The target was a ribbon-helix-helix protein of the CopG family from Nitrososphaera, or possibly one domain of it.

Target sequence: MSENDNVSITFRVDSRRVDQLRIIAAEQGMSLNLLVSHILSSYLEWESIAPKAGLAIVQKEVIKAFVNQMGDDELKKTAIKAADSFLETLLLMTGKKDVDSVLFVLRSKFKRSGFTIRSFEETDGRKILVQHDMGNKVSIFFKMYVERLINNAGSPVKIDTTDKSLIIEIPN

Its site was largely helical, with hydrophobic side chains flanked by charged ones. The starting design was a helical minibinder of 82 residues.

Starting sequence: SALEEFLRSLSPSERREYDRLYERVRRARRAVRADPGDEDLWDELFFAGDAMVLFLERVFGEDGAEEKEKVRNEIVEKLNND

Co-folded model of the target and the binder:
Amino acid sequence: MSENDNVSITFRVDSRRVDQLRIIAAEQGMSLNLLVSHILSSYLEWESIAPKAGLAIVQKEVIKAFVNQMGDDELKKTAIKAADSFLETLLLMTGKKDVDSVLFVLRSKFKRSGFTIRSFEETDGRKILVQHDMGNKVSIFFKMYVERLINNAGSPVKIDTTDKSLIIEIPN
Amino acid sequence: SALEEFLRSLSPSERREYDRLYERVRRARRAVRADPGDEDLWDELFFAGDAMVLFLERVFGEDGAEEKEKVRNEIVEKLNND
């Protein structure tokens, strides 16, 4: 079927759901028809295949609990494996693994995870603040994860952590 | 080539899954090139890439990491030329 052909179809839908969708569409500055089209596309492209790809929605408190129970060696091995997997995906996405590509995709993923991200340009490099509020072991995990990503992209990086945040500094 | 040998080794259902995953990555790459500021297109590209990585991990298993890397590199080269 051509991607350029549109058809009209009619559904019986609970009016409360339609009212909710109208509010969401207005908040996003789009028509109801456009919002529904995006929802259908998202289902076909992601939700129908995500279980086959091994993706799941998990509460942040569950992730925190698992991470808090991990020993230091397991935490490091997991961070490295996750970073290496991310880099393989990045190569398929962009054809290269450079610092700018890593940072762009990483910022998107942190933002989509509900973390606050702020970037600062400094005379000698970049500084990125990530606020996650998931505790010290999660900060240590992300430190090792991001270090692995940026180092393998060909750059040094300095990362300081608190129990709620990371400060990522990349020179030049 | 390592990719040609890999593709010949796949079952018919695995080959259909590979072809679907490859085309999904290819289309997502082109969509992002056409509109690189659209965050939803980048998310789709990430999911497409991740689905291919997971497929390769499943087919090659833990013992096949070196051959998987060769195949992945050839897939990337093919995508870069498409």
């Amino acid at each position: 079927m051509s991607e350029n052909d549109n058809v009209s179809i009619t559904f019986r839908v609970d009016s409360r759901r339609v009212d909710q969708l109208r509010i969401i569409a207005a908040e996003q500055g789009m028509s109801l028809n456009l919002l529904v089209s995006h929802i259908l596309s998202s289902y076909l492209e992601w939700e129908s295949i995500a279980p086959k790809a091994g993706l799941a929605i998990v509460q942040k408190e569950v992730i925190k609990a698992f991470v808090n129970q991990m020993g230091d060696d397991e935490l490091k091995k997991t961070a490295i494996k996750a970073a290496d997997s991310f880099l393989e995906t990045l190569l398929l996405m962009t054809g290269k693994k450079d610092v700018d590509s890593v940072l762009f995709v990483l910022r998107s993923k942190f933002k989509r995870s509900g973390f606050t991200i702020r970037s600062f340009e400094e005379t000698d490099g970049r500084k990125i603040l990530v606020q996650h509020d998931m505790g010290n072991k999660v900060s240590i995990f992300f430190k090792m994860y991001v270090e692995r990503l940026i180092n393998n992209a060909g750059s040094p990086v300095k990362i300081d952590t608190t129990d709620k945040s990371l400060i990522i500094e990349i020179p030049n | 080539s390592a990719l040609e040998e890999f593709l010949r080794s796949l079952s018919p259902s695995e080959r259909r899954e590979y072809d679907r995953l490859y085309e999904r990555v290819r289309r997502a790459r082109r969509a992002v090139r056409a509109d690189p500021g659209d965050e939803d297109l980048w998310d789709e590209l990430f999911f497409a890439g991740d689905a291919m990585v997971l497929f390769l991990e499943r087919v090659f298993g833990e013992d096949g990491a070196e051959e998987k890397e060769k195949v992945r590199n050839e897939i990337v080269e093919k995508l870069n030329n498409d």

All structures and binding outcomes here were computed, not measured. Substitutions refer to the binder, and each mutant was made from and compared with the baseline, the best design up to that point.

The first mutant combined R29->A and K68->R. R29, in helix 2, had hydrogen-bonded to the backbone of target L91, L92 and M93, while K68 had no lasting contact. Predicted binding showed a loss relative to the baseline. Neither new residue engaged the target, and binder E69 came near the like-charged target E88. Losing the arginine's hydrogen bonds without replacement was a plausible cause.

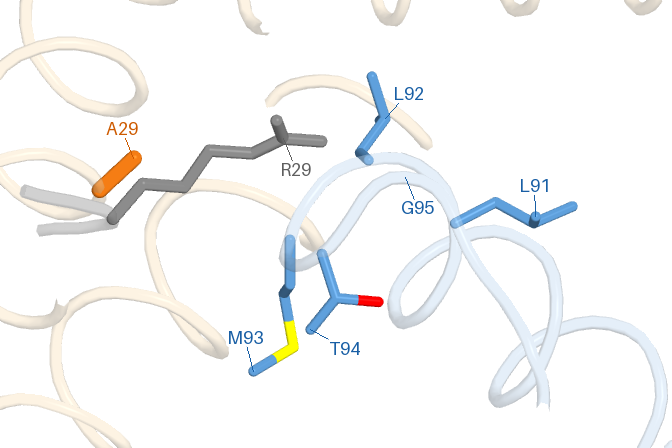
R29->A beside target L91 to G95, with the old side chain in gray, the new one in orange and target residues in blue. The close-ups each come from a single predicted structure, whose polar contacts are dashed; the text counts only contacts that most of the models share.

Next came R29->H, E39->Y, E57->S and V76->F. R29 had held the target backbone, E39 had paired with target K111, E57 had grazed target S85, and V76 had rested on target L91, L92 and G95. This binder was a comparable predicted hit, and the baseline stayed. H29 and S57 made only faint contact, but Y39 met target S108 and F76 covered target L92 to G95. The added aromatic packing may have offset the lost polar bonds.

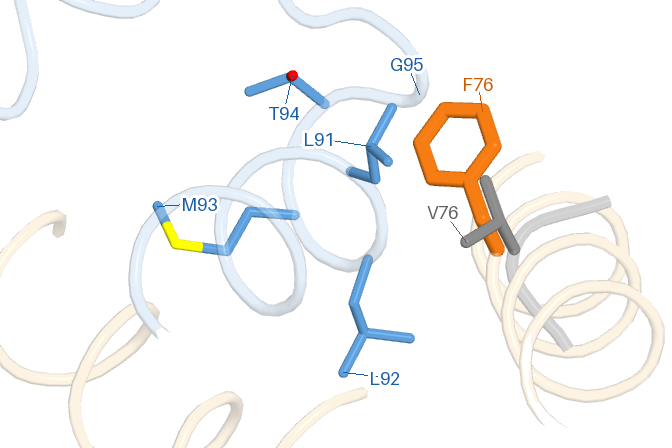
V76->F against target L91 to G95, with the old binder laid onto the new pose.

In helix 3, E44->Q, F47->E and G49->A were made together. E44 had been free of the target, F47 had lain against target W46 and L55, and G49 had only brushed target T89 and L92. The change seemed to help predicted binding, and this mutant became the baseline. Q44 and E47 had no steady partners, while A49 settled against target T89 and L92. Its methyl group probably filled a small gap, and alanine suits a helix better than glycine, although its share was not isolated.

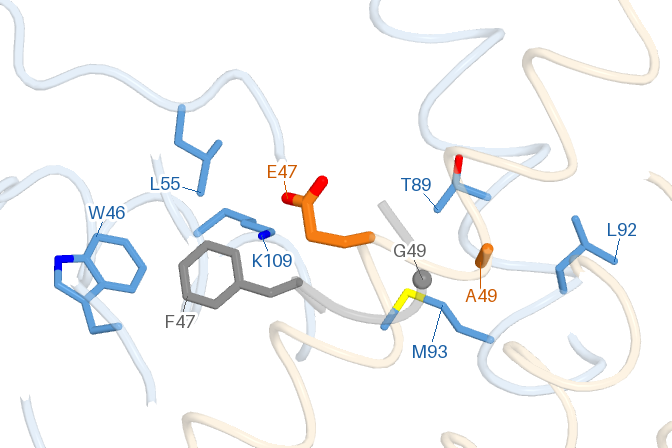
G49->A and F47->E near target W46, L55, T89 and L92.

A49->I, E57->I and V76->S altered the residues that had touched target T89 and L92, S85, and L91, L92 and G95, respectively. The computed result was a large loss relative to the baseline. No reliable complex emerged, so new contacts could not be read. Isoleucine may have crowded the space that held alanine, while serine would have offered the target leucines little hydrophobic surface.

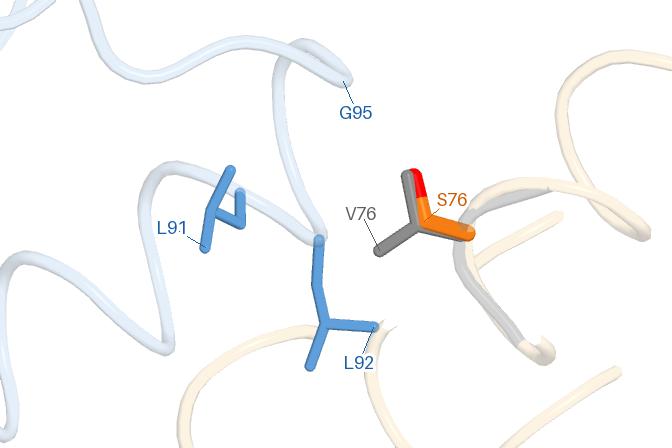
V76->S near target L91, L92 and G95, with the mutant laid onto the earlier pose.

Another mutant carried E39->Q, F46->M, E47->H and A49->H. E39 and E47 had no stable contacts in this baseline, but F46 had nestled among target F86, T89, M93, V105 and K109, and A49 against target T89 and L92. The binder was a far weaker predicted hit. It could not be placed with confidence. Removing the central aromatic ring and again enlarging position 49 were the likeliest causes.

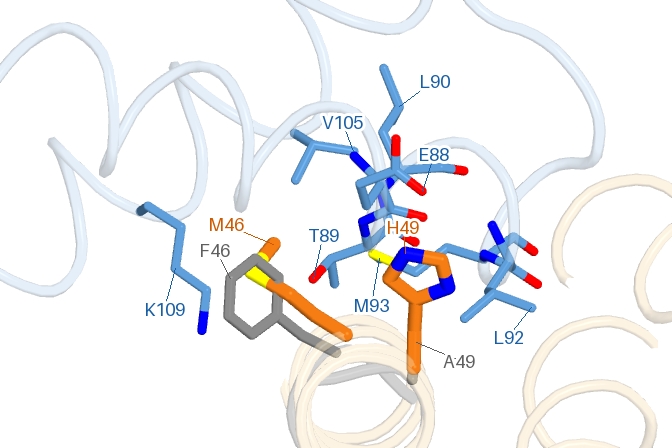
F46->M and A49->H near target T89, L92, M93 and V105, with the mutant laid onto the earlier pose.

L45->Y, D50->R and V53->S followed. L45 had contacted target M93, D50 had hydrogen-bonded to target T89, and V53 had leaned on target E88 and T89. These substitutions seemed to hurt predicted binding severely. Y45 kept its contact and added a hydrogen bond to the backbone of target M93, but R50 and S53 only skimmed the surface, and binder R29 lost its bond to target L92. The new bond apparently could not make up for looser packing around target T89.

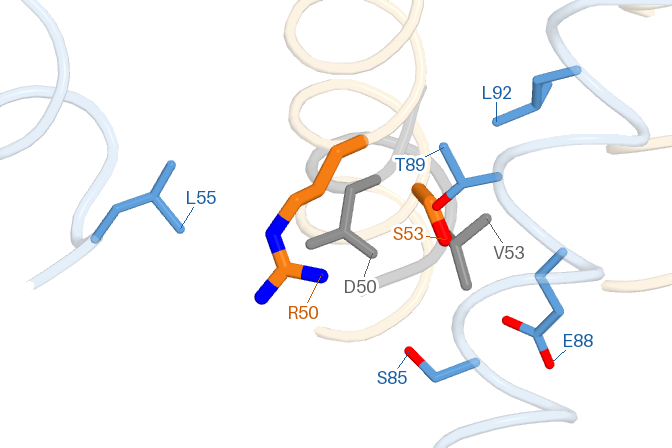
V53->S and D50->R near target S85, E88, T89 and L92.

D50->S replaced the hydrogen-bond partner of target T89, and N80->D a residue at the edge of target G95. Modelled binding showed a gain, and both were carried forward. Each new side chain touched the same target residue only lightly, while binder R29 regained a bond to the backbone of target L91. Removing a charge beside the hydrophobic patch may have eased its burial, but the contacts did not settle the reason.

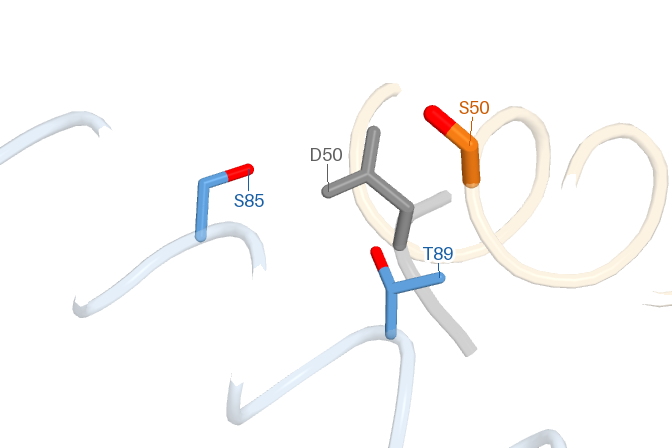
D50->S beside target S85 and T89.

The next mutant combined R24->M, L45->D, E47->R and L79->Y. R24 had lacked a partner, L45 had met target M93, E47 had by now reached target L55 and K109, and L79 had grazed target L92. It was a much weaker predicted hit than the baseline. The pose shifted, with M24 on target E45, W46 and I49, and Y79 bonded to the backbone of target L92 and M93. R47 paired with the target's own E47 but approached target R112, and D45 lay against target M93. Repulsion and a charge on a hydrophobic surface probably outweighed the additions.

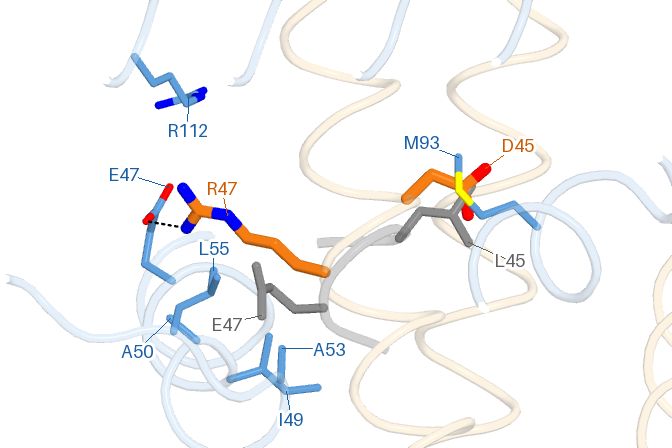
E47->R and L45->D near target E47, L55, M93 and R112.

Of the residues changed by S13->E, D40->W, L56->F and K68->H, only D40 had engaged the target, through a salt bridge with its R112. The set seemed to help in the predictions and became the baseline. W40 merely brushed target S41, H68 brushed target E88, and E13 and F56 made no lasting contact. The contacts did not explain the gain, though the salt bridge was evidently expendable.

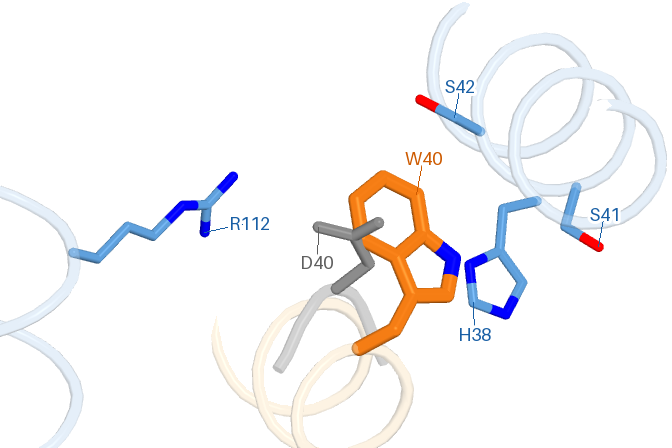
D40->W near target H38, S41, S42 and R112.

W40->L and F46->E changed that light contact with target S41 and the ring seated among target F86, T89, M93, V105 and K109. The predicted result was a loss against the baseline. L40 reached target L44 and E45. E46 formed salt bridges with target K109 and R112 but no longer touched F86, T89 or V105, and binder D43 lost its pairing with target K109. Ion pairs seemed a poor exchange for filling this hydrophobic hollow.

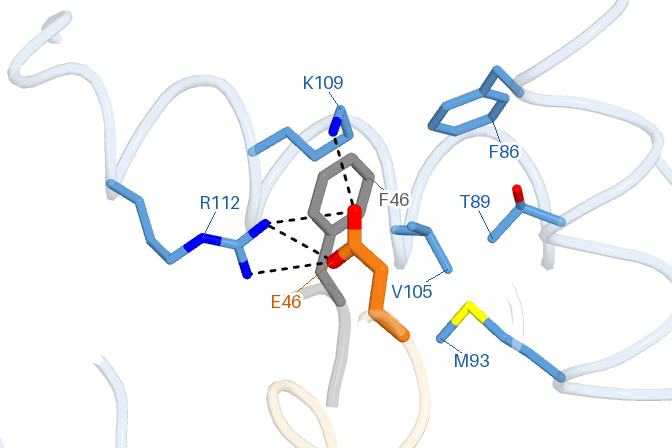
F46->E among target F86, T89, M93, V105, K109 and R112.

R29->Y, M52->R and V53->P removed the backbone bonds to target L91 to M93, a contact with target L92, and packing against target E88 and T89. The binder was computed to be a far weaker hit. No trustworthy pose was obtained. Proline probably disrupted helix 3, and arginine would have put a charge against the target leucine.

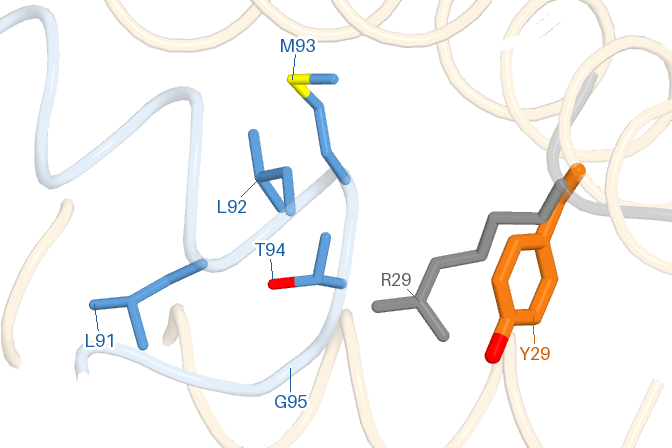
R29->Y near target L91 to G95, with the mutant laid onto the earlier pose.

R20->G, L21->N, E57->R and V76->I were then combined. R20 and L21 had no steady contacts, E57 had skimmed target K81 and S85, and V76 had rested on target L91 and L92. The change seemed to hurt predicted binding. R57 gained a salt bridge with target E88 and I76 retained both leucines, so the new contacts offered little explanation. Glycine and asparagine, both poor helix formers, may have weakened helix 2.

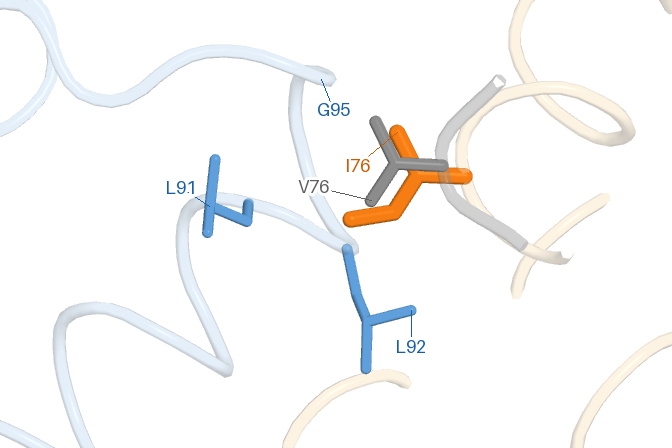
V76->I against target L91, L92 and G95.

Y18->F accompanied three reversions, W40->D, Q44->E and D80->N. Y18 had been clear of the target, while the others had lightly touched target S41, E45, and T94 and G95, respectively. Computed binding fell relative to the baseline. D40 recovered its salt bridge with target R112, but E44 sat near the like-charged target E45, and binder R29 lost its bonds to target L91 and M93. Either drawback could have contributed.

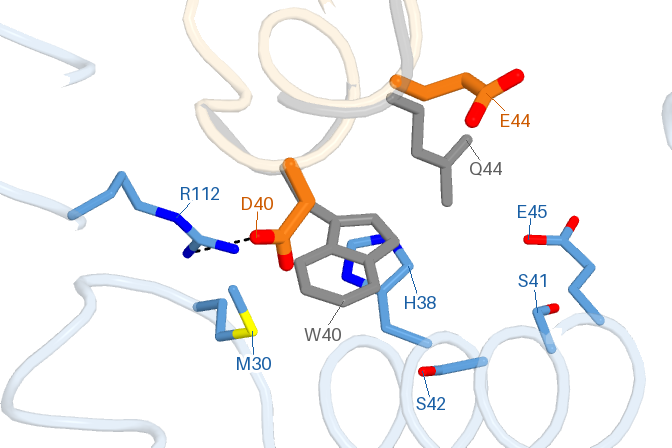
W40->D and Q44->E near target S41, E45 and R112.

W42->Y and E47->Q replaced a ring spanning target M93, T94 and F104 and an acid now paired with target R112. This binder was a weaker predicted hit than the baseline. Y42 reached only target F104, and Q47 lay against target W46 without the salt bridge. Both the smaller ring and the missing charge may have mattered.

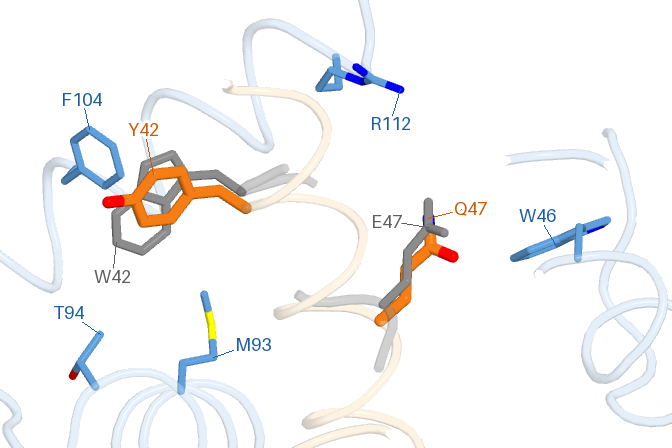
W42->Y and E47->Q near target W46, M93, T94, F104 and R112.

W42->Y was also paired with V53->A, altering the contacts with target M93, T94 and F104 and with target E88 and T89. The change seemed to hurt modelled binding. Y42 again kept only target F104, and A53 scarcely reached the surface. The repeated loss suggested that tryptophan's breadth was useful, although the tyrosine was never tested alone.

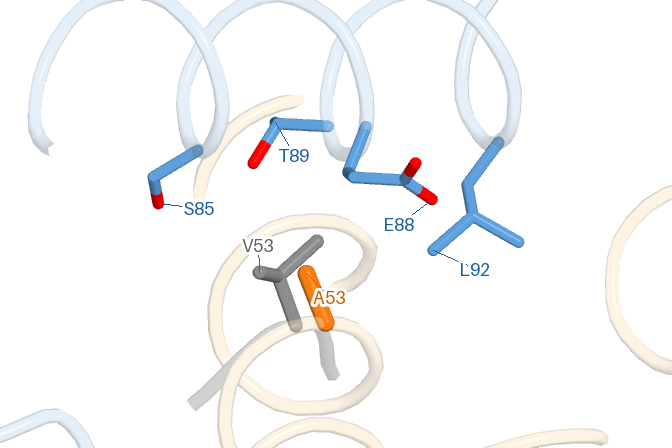
V53->A near target S85, E88, T89 and L92.

The best design overall therefore carried S13->E, D40->W, E44->Q, F47->E, G49->A, D50->S, L56->F, K68->H and N80->D. Its predicted binding was far better than that of the starting design, and its interface was modelled with confidence.

Final sequence: SALEEFLRSLSPEERREYDRLYERVRRARRAVRADPGDEWLWDQLFEAASAMVLFFERVFGEDGAEEHEKVRNEIVEKLDND

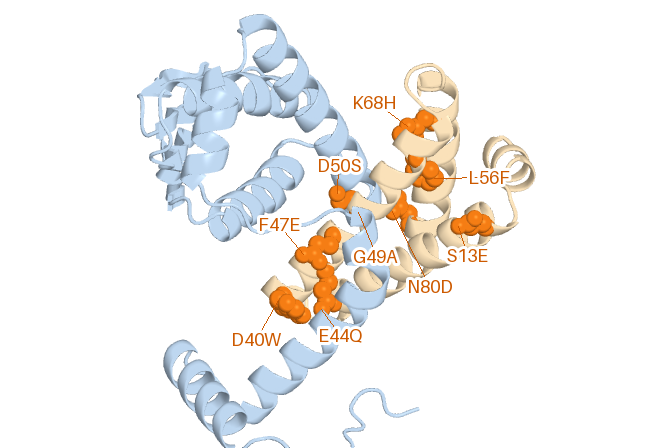
The final complex, with the target in pale blue, the binder in pale orange and side chains differing from the start as orange spheres.

The predictions favored a closely fitted hydrophobic core, although grouped substitutions left individual roles inferred. Binder helix 3 supplied most of it: large aromatics at W42 and F46 over target M93, F104, F86 and V105, nonpolar L45 and M52 on target M93 and L92, and compact A49 and V53 at target T89. Binder V76 covered target L91 and L92, and R29 bonded to the adjacent target backbone, though a mutant with histidine at 29 and phenylalanine at 76 held level.

Around this core, the predictions favored complementary charges, with binder E39, D43 and E47 facing target K111, K109 and R112, and binder R72 facing target E88. Neutral side chains were preferred at binder positions 44 and 50. They disfavored bulk at position 49, charges in the hydrophobic core, smaller side chains at 42 or 53, like charges in proximity, and helix-breaking residues. Extra salt bridges did not rescue designs that had given up core packing.